# Mutating a nanobody against a nitroreductase family protein

The target is a nitroreductase family protein: MELLDVMLKRRSTRKFNQEPITKEELDKILASALLAPTSMNRKPCNFMVVERKETLEELSKAKDHGADLISGADKAIVVVADTFLADTWIEDSSIALTYMHLMAAELDIGSCWVQIHLRSRDGVDSEEIVREILKIDDYYRVVGILALGHSDNIPKPHSLEDIDKNKIHFLV

The starting nanobody, numbered sequentially along its chain, is: DVQLQASGGGSVQAGGSLRLSCVASQNVSRFVFMGWYRQVPGSQRERVALIYRDKIFYAGSVEGRFTISRDNAKNSIYLQMNNLKPEDSAVYYCRASNIVAYWGQGTQVTVSS

The two are predicted to dock like this:
């Protein structure tokens, strides 16, 4: 499959079925994250794989809106950045999340990027809530979580006809 | 699951010394961050000393007086506290982490004038 076709196919999936993600599939998704470029090749991101349903349920409650889908996922990958290593941890984490999201689409696995950074639950910082659930040290930051699962619904791919070309500006 | 056991607190007069010990139930070489924190009742815990990989950091108030170290063979980290001042009185906690943080129980340090 050509890369552009994968990009067109990639959609956020918020409802998952009971089919488990295989070790081989998970290994490819994690490999894509570890292959993602990082500033100065510092590689500050670590990936916590959450599989326990109780923990997925706790994570689903980490913010006011948009995390409920996690409770139905087969797995979630929490991207955890070492901020002593890199000051570009937001960018590095976002690239890794994007690589995983695209790899999941290539494998016909549903996924959704759940934003944690700059979000809250009842006025409490969602990042602090996630750190408490997973016992993550204060030295690490959390940009987002990728929820993963197979889905019975195959969303319609994006179309190149729908892109907004007015956002492209040539300065020749 | 990691257990951390802190010890070595006590009472001492100003200008004295104490050595705190923290023994881990697992190999300390696996941690990225290891440190000592202290807390006065009613205040937030503050970082006193930190080992990050091979780098060491101290709070400004203790630099030159306190020394953090580790002994991988004994699965331990230490805090040598010299020239103690009354303002060093607190409950001292060790902490270790590689993503997941583990805390020891506190050990009281009391420095009298």
């Amino acid at each position: 499959m050509e890369l552009l076709d994968v990009m067109l196919k990639r959609r956020s999936t918020r409802k998952f079925n009971q089919e488990p993600i295989t070790k081989e599939e998970l290994d490819k998704i994690l490999a894509s994250a570890l292959l993602a470029p990082t500033s100065m090749n510092r590689k500050p991101c670590n990936f916590m794989v959450v599989e326990r349903k109780e923990t997925l349920e706790e994570l689903s409650k980490a913010k006011d809106h948009g995390a409920d889908l996690i409770s139905g996922a087969d797995k979630a990958i929490v991207v955890v950045a070492d901020t002593f290593l890199a000051d570009t941890w937001i960018e590095d984490s976002s690239i890794a999340l994007t690589y995983m999201h695209l790899m999941a689409a290539e494998l016909d696995i549903g996924s959704c990027w759940v934003q944690i950074h700059l979000r809250s639950r009842d006025g409490v910082d969602s990042e602090e809530i996630v750190r408490e659930i997973l016992k993550i040290d204060d030295y690490y930051r959390v940009v987002g979580i990728l929820a993963l699962g197979h889905s019975d619904n195959i969303p319609k791919p994006h179309s190149l006809e729908d892109i907004d070309k007015n956002k492209i500006h040539f300065l020749v | 699951d990691v257990q951390l056991q802190a010890s070595g607190g006590g009472s001492v007069q100003a200008g004295g010394s104490l050595r705190l010990s923290c023994v881990a139930s697992q190999n300390v070489s696996r941690f990225v961050f290891m440190g000592w924190y202290r807390q006065v009742p009613g205040s937030q815990r503050e970082r006193v000393a930190l080992i990050y990989r091979d780098k060491i950091f101290y709070a400004g108030s203790v630099e030159g007086r306190f020394t953090i170290s580790r002994d991988n063979a004994k699965n331990s980290i230490y805090l040598q506290m010299n020239n103690l001042k009354p303002e060093d009185s607190a409950v001292y906690y060790c902490r270790a982490s590689n993503i997941v943080a583990y805390w020891g129980q506190g050990t009281q340090v009391t420095v009298s004038s």

All structures and binding outcomes here are computed predictions, with no laboratory measurement behind them.

## Mutant 1: R95→E/I99→W

In the binder's CDR3, R95 forms a salt bridge with target D137, while I99 nestles among target N46, M48, V80, I136 and Y140. If the binder undergoes R95→E/I99→W, the complex is predicted to form far less readily. No reliable bound arrangement emerges. Glutamate may repel D137, and tryptophan may be too large for the pocket. The starting design remains the current lead.

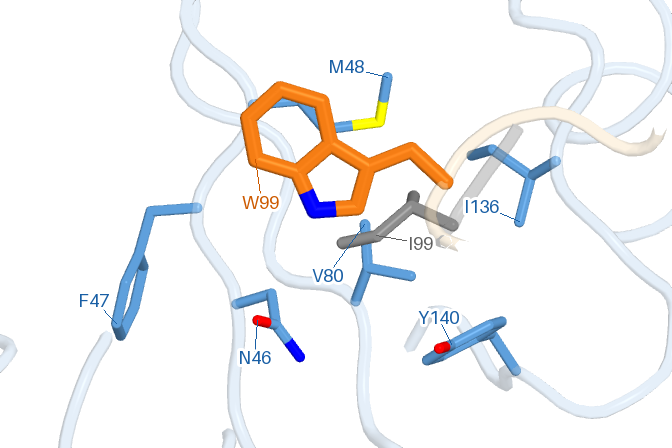
I99→W overlaid on the earlier pose, with the old side chain gray, the new one orange and target residues, including M48, V80 and I136, blue. Only one of the repeated predictions is pictured each time, with dashes for its possible hydrogen bonds; the text follows the consensus of the predictions, so the two can differ.

## Mutant 2: I99→V/V100→I

Besides filling that pocket, binder I99 hydrogen-bonds through its backbone to target D137 and Y140. Its neighbor V100 rests against target K135. Once I99→V/V100→I is introduced, the modelled interaction strengthens. V99 keeps the same contacts, and I100 now lies against target M48. Methionine may be a better partner than lysine for a hydrophobic side chain, though either mutation could supply the gain. This mutant becomes the current lead.

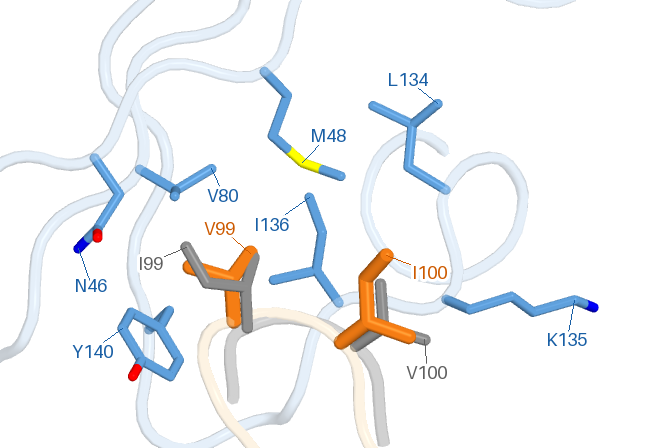
I99→V/V100→I beside target M48, V80, K135, I136 and Y140.

## Mutant 3: R53→M/R95→G

Binder R53, in CDR2, pairs its charge with target D82, as binder R95 does with target D137. Predicted binding after R53→M/R95→G improves. Neither new residue holds a steady contact, and the binder's framework R47 loses its hydrogen bond to target Y139. The contacts do not explain the gain, but they caution against assuming that every salt bridge is essential. Both mutations enter the current lead.

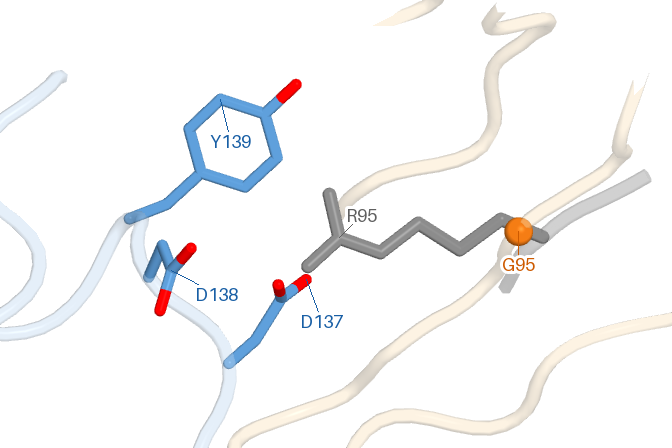
R95→G beside target D137, D138 and Y139.

## Mutant 4: F33→Y/Y52→I

Binder F33, in CDR1, sits against target D82, F84, Y139 and Y140. Binder Y52, in CDR2, touches D82 and F84 and hydrogen-bonds to the aspartate. With F33→Y/Y52→I, the complex is expected to form much less readily. Y33 gains a hydrogen bond to D82, while I52 retains only the F84 contact. Binder Y33 and L50 both lose touch with F84, suggesting that the new bond cannot compensate for looser packing around this ring.

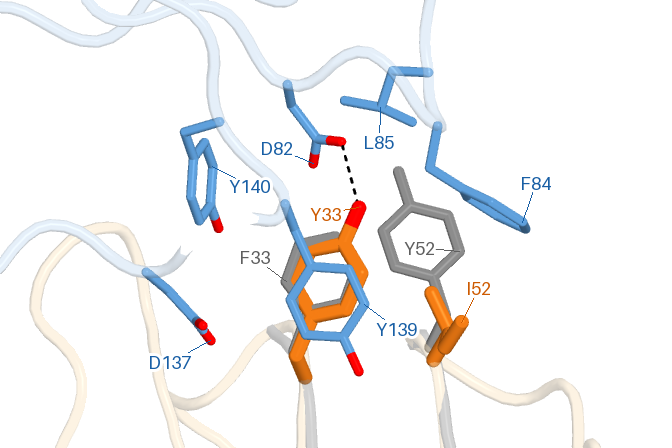
F33→Y/Y52→I with target D82, F84, Y139 and Y140.

## Mutant 5: S97→N/N98→P

In CDR3, S97 hydrogen-bonds to target D137, while N98 only grazes target N46 and Y140. Once S97→N/N98→P is introduced, the predicted interaction weakens greatly. The binder has no dependable placement. Asparagine may be too long to reproduce serine's bond, or proline may bend the loop just ahead of the pocket-filling V99.

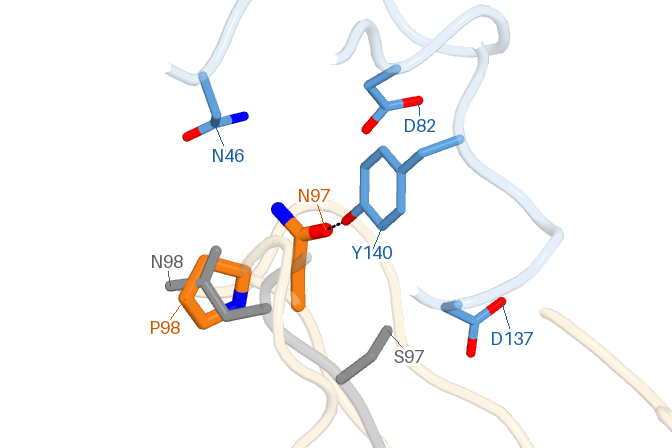
S97→N/N98→P near target N46, D137 and Y140.

## Mutant 6: F57→S/I100→E

The binder's F57, in CDR2, leans on target F84, and its I100 on target M48. Computed binding after F57→S/I100→E deteriorates sharply, leaving no trustworthy pose to inspect. Both mutations put polar groups where hydrophobic surfaces meet. Serine probably leaves F84 less covered, and glutamate would pay to shed its water beside methionine.

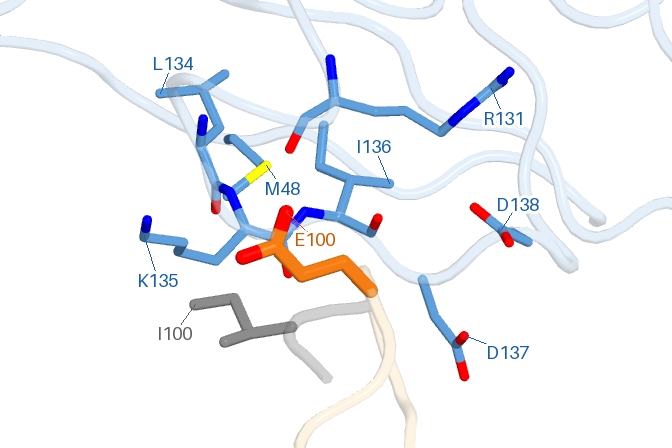
I100→E overlaid on the earlier pose, near target M48, L134 and K135.

## Mutant 7: F33→H/M34→L

Binder F33 contacts target D82 and the aromatic cluster of F84, Y139 and Y140, whereas binder M34 has no lasting target contact. If the binder undergoes F33→H/M34→L, the complex is predicted to form less readily. H33 keeps the aromatic contacts and hydrogen-bonds to D82, L34 stays off the target, and binder Y52 reaches target L85. The smaller, more polar ring may fit less well, or L34 may disturb the nanobody's own packing.

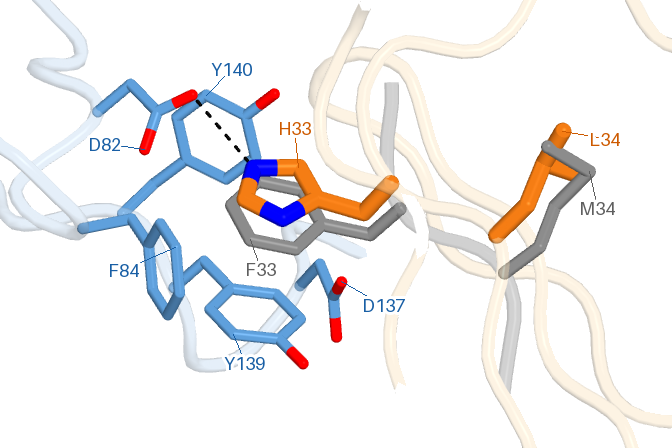
F33→H/M34→L with target D82, F84, Y139 and Y140.

## Mutant 8: Y52→L/N98→I

Binder Y52 offers a ring to target F84 and a hydrogen bond to target D82, while binder N98 skims target N46 and Y140. Once Y52→L/N98→I is introduced, the modelled interaction weakens severely, and the new contacts are uncertain. Leucine's side chain cannot hydrogen-bond, a plausible handicap beside an aspartate, although isoleucine may also alter the shape of CDR3.

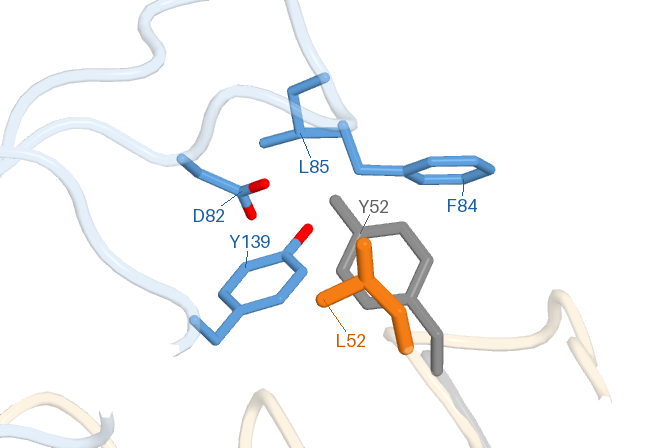
Y52→L beside target D82, F84, L85 and Y139.

## Mutant 9: F33→Y/S97→H

Binder F33 occupies the target's aromatic cluster, and binder S97 bonds to target D137. Predicted binding after F33→Y/S97→H falls steeply, with no convincing docked structure. Both replacements add bulk where the partners already touch, so crowding at either site is a reasonable guess.

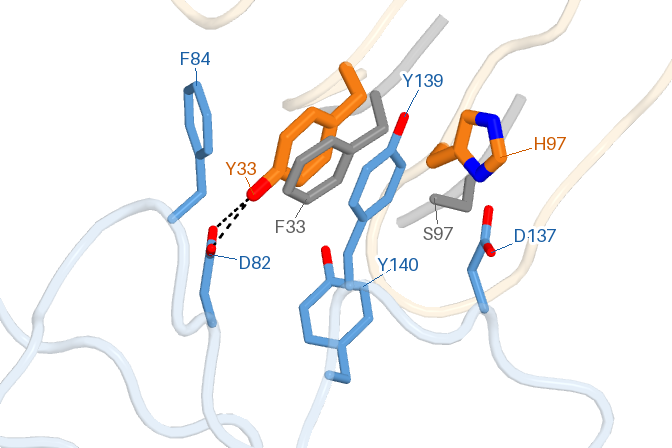
F33→Y/S97→H among target D82, F84, D137, Y139 and Y140.

## Mutant 10: Y52→I/A101→G

Binder Y52 engages target D82 and F84. In CDR3, A101 touches target D137 and shares a backbone hydrogen bond with target K135. With Y52→I/A101→G, the complex is expected to form far less readily. Its geometry is unresolved. Isoleucine lacks the hydroxyl that can bond to D82, and glycine's flexibility may make the backbone pairing costlier to hold.

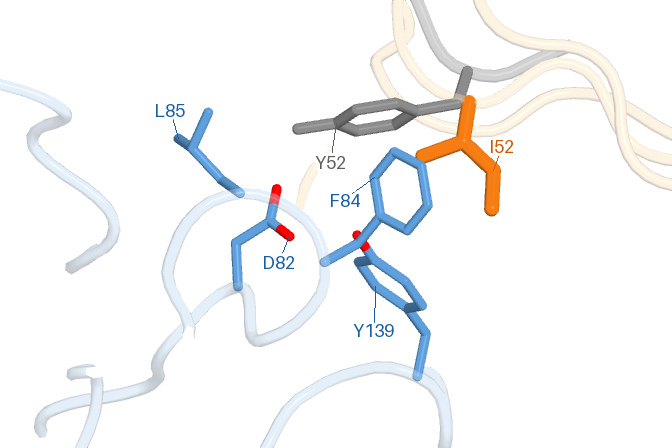
Y52→I next to target D82, F84, L85 and Y139.

## Mutant 11: I100→T/A101→P

Binder I100 covers target M48, and binder A101 pairs its backbone with target K135. Once I100→T/A101→P is introduced, the computed interaction becomes much weaker. T100 leaves M48 and merely brushes K135. P101 still touches target D137 but loses the backbone bond, consistent with proline having no amide hydrogen to donate. Either loss could loosen this end of CDR3.

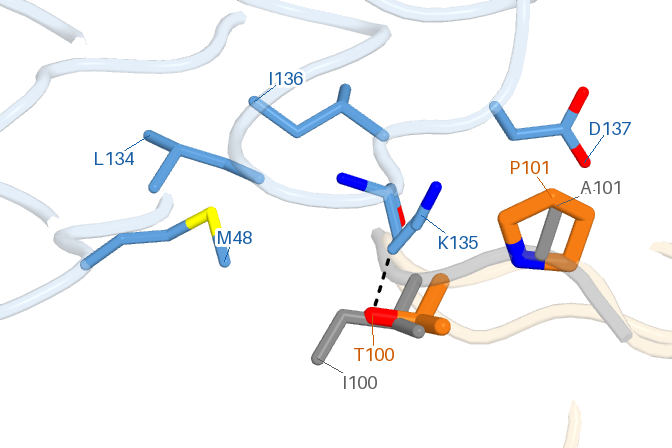
I100→T/A101→P alongside target M48, K135 and D137.

## Mutant 12: Y52→G/N98→S/I100→S

The binder's Y52 meets target D82 and F84, its N98 lightly touches target N46 and Y140, and its I100 meets target M48. Modelled binding after Y52→G/N98→S/I100→S deteriorates greatly. No pose is credible enough to read contacts from. Stripping side-chain surface from CDR2 and CDR3 together probably leaves too little to hold either patch.

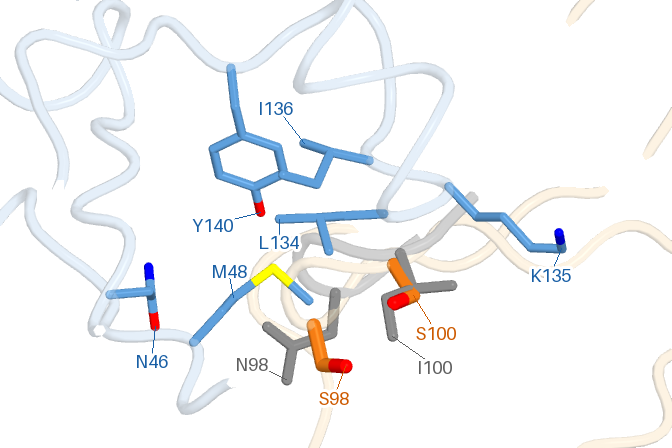
N98→S/I100→S near target N46, M48, K135 and Y140.

## Mutant 13: R30→I/F33→H/A101→L

In the binder, R30 of CDR1 has no stable target partner, F33 sits in the aromatic cluster, and A101 meets target K135 and D137. If the binder undergoes R30→I/F33→H/A101→L, the complex is predicted to form much less readily. Yet I30 stays clear, H33 hydrogen-bonds to target D82, L101 preserves alanine's contacts, and binder R47 regains its bond to target Y139. These contacts do not account for the decline. Histidine's polarity is a suspect, as in mutant 7, but its effect is not isolated.

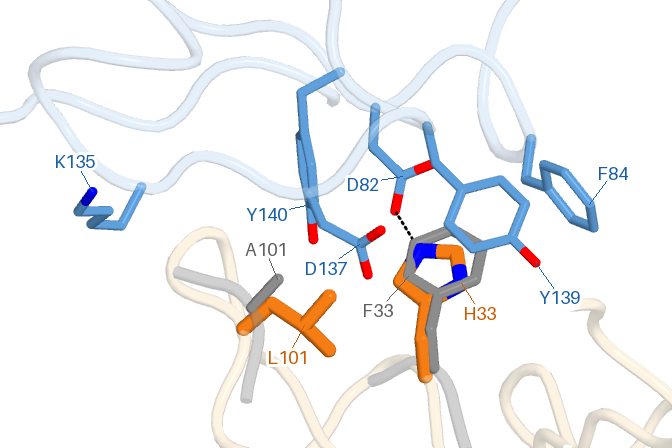
F33→H/A101→L with target D82, F84, K135, D137 and Y139.

## Mutant 14: F33→S/S97→E

Binder F33 spans the target's aromatic cluster, and binder S97 hydrogen-bonds to target D137. Once F33→S/S97→E is introduced, the predicted interaction weakens sharply. Both new residues bond to target Y139, but E97 brings a negative charge close to D137. The binder's framework Y37 switches its bond from Y139 to D137, and its R47 forms salt bridges with target D137 and D138. Binder V99 also slips away from target V80 and I136. Repulsion and lost packing likely outweigh the new polar links.

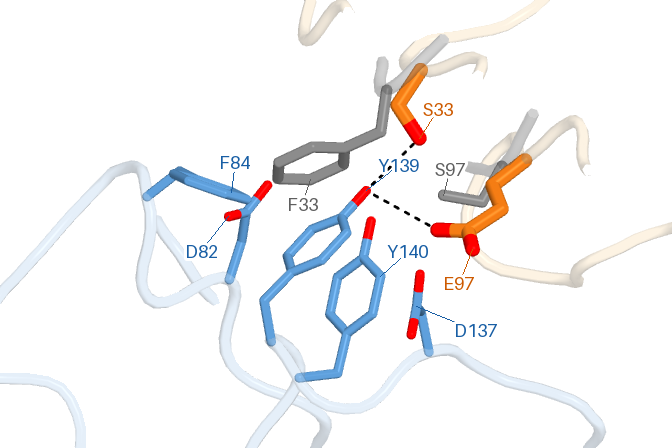
F33→S/S97→E among target F84, D137, Y139 and Y140.

## Mutant 15: V32→T/F33→P/A101→L

In the binder, V32 of CDR1 grazes target D82 and Y140, F33 fills the aromatic cluster, and A101 contacts target K135 and D137. Computed binding after V32→T/F33→P/A101→L is far poorer. T32 has no steady partner, P33 touches only target Y139, and L101 keeps D137 but lacks the backbone bond to K135. Binder Y37 loses its bond to Y139. New salt bridges from binder R47 to target D137 and D138 apparently cannot offset these losses.

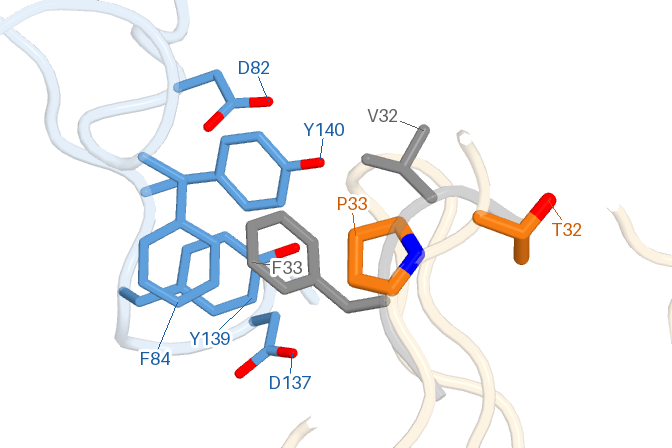
V32→T/F33→P beside target D82, F84, Y139 and Y140.

## Mutant 16: Y52→H/G95→R/A101→L

The binder's Y52 contacts target D82 and F84, its G95 has no regular partner, and its A101 meets target K135 and D137. If the binder undergoes Y52→H/G95→R/A101→L, the complex is predicted to form more readily.

H52 keeps tyrosine's contacts, including the D82 hydrogen bond, and both it and binder M53 reach target L85. The restored R95 forms a salt bridge with D137 and lies against target Y139, to which binder R47 bonds again. L101 keeps alanine's contacts. The gain plausibly comes from extending the interface while preserving its core, though no single mutation can be credited. All three join the current lead.

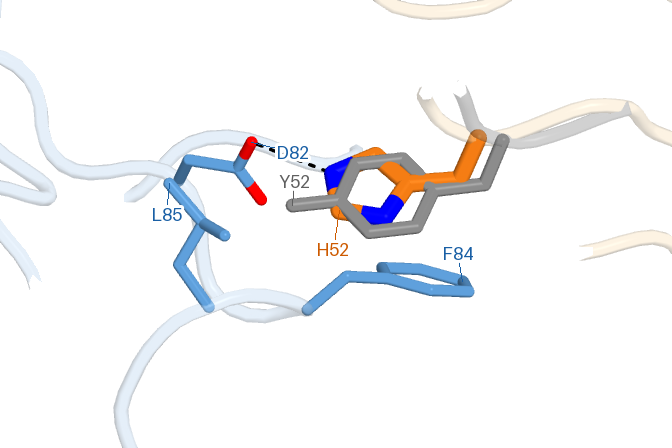
Y52→H beside target D82, F84 and L85.

## Mutant 17: L50→V/S97→E

Binder L50, in CDR2, touches target F84 and Y139, while binder S97 bonds to target D137. Once L50→V/S97→E is introduced, the modelled interaction weakens drastically, and the binder cannot be placed with confidence. Glutamate probably repels D137, as suggested by mutant 14, and the shorter valine may fall short of the rings.

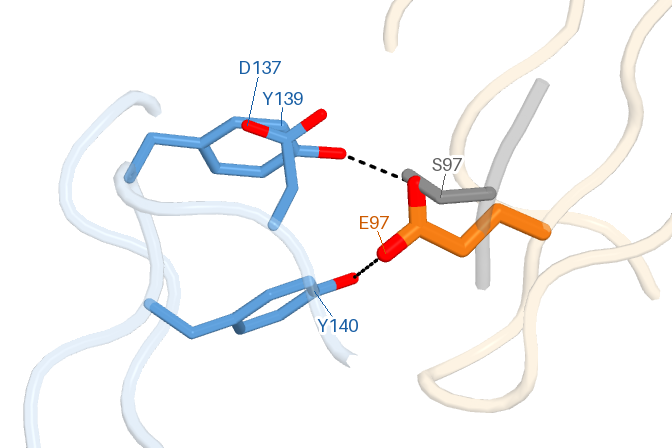
S97→E near target D137, Y139 and Y140.

## Mutant 18: F33→G/S97→A/I100→V

Binder F33, S97 and I100 contact the target's aromatic cluster, D137 and M48, respectively. Predicted binding after F33→G/S97→A/I100→V deteriorates greatly. All three smaller residues make only glancing contact. Binder Y37, R47 and L50 lose their hold on target Y139, although binder H52 now touches it and R47 pairs with target D138. Removing so much side-chain volume probably lets the interface shift into a poorer fit.

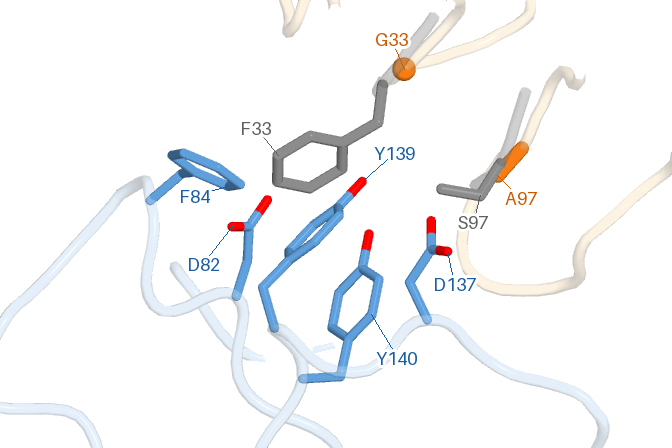
F33→G/S97→A with target D82, F84, D137, Y139 and Y140.

## The resulting design

The best design is mutant 16, predicted to bind far better than the starting nanobody. It carries Y52→H/R53→M/I99→V/V100→I/A101→L, with position 95 back at its original arginine.

Its sequence is: DVQLQASGGGSVQAGGSLRLSCVASQNVSRFVFMGWYRQVPGSQRERVALIHMDKIFYAGSVEGRFTISRDNAKNSIYLQMNNLKPEDSAVYYCRASNVILYWGQGTQVTVSS

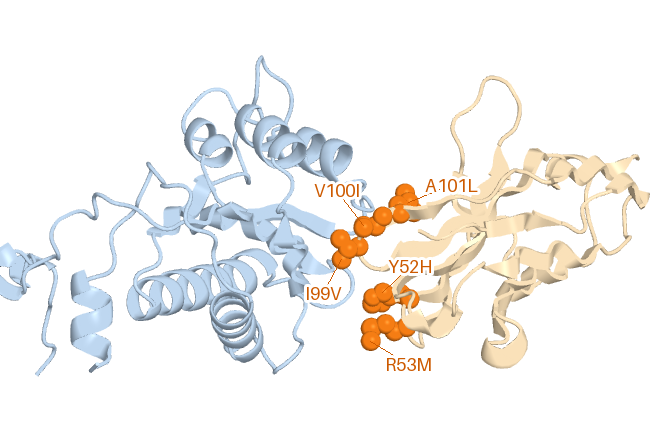
The whole final complex, with the target pale blue, the binder pale orange and side chains that differ from the start as orange spheres.

## What this target wants from a binder

Every mutant combines mutations, so preferences at single positions are inferences. Around target F84, Y139 and Y140, the predictions favor a hydrophobic surface built from binder F33, L50 and F57, with framework Y37 and R47 hydrogen-bonding to Y139. Binder position 52 suits a ring that can also bond to target D82, such as histidine or tyrosine, and methionine at 53 can reach target L85.

In CDR3, they favor a small serine at 97 facing target D137, with arginine at 95 as a compatible but dispensable charge partner. Valine at 99 fits the hydrophobic pocket, isoleucine at 100 covers target M48, and alanine or leucine at 101 allows backbone pairing with target K135.

The predictions disfavor combinations that replace binder F33, put an aliphatic residue or glycine at 52, make 100 polar, place acids near target D137, or introduce proline into CDR3's contact stretch. Above all, they favor preserving close packing and backbone pairing over trading them for extra hydrogen bonds or salt bridges.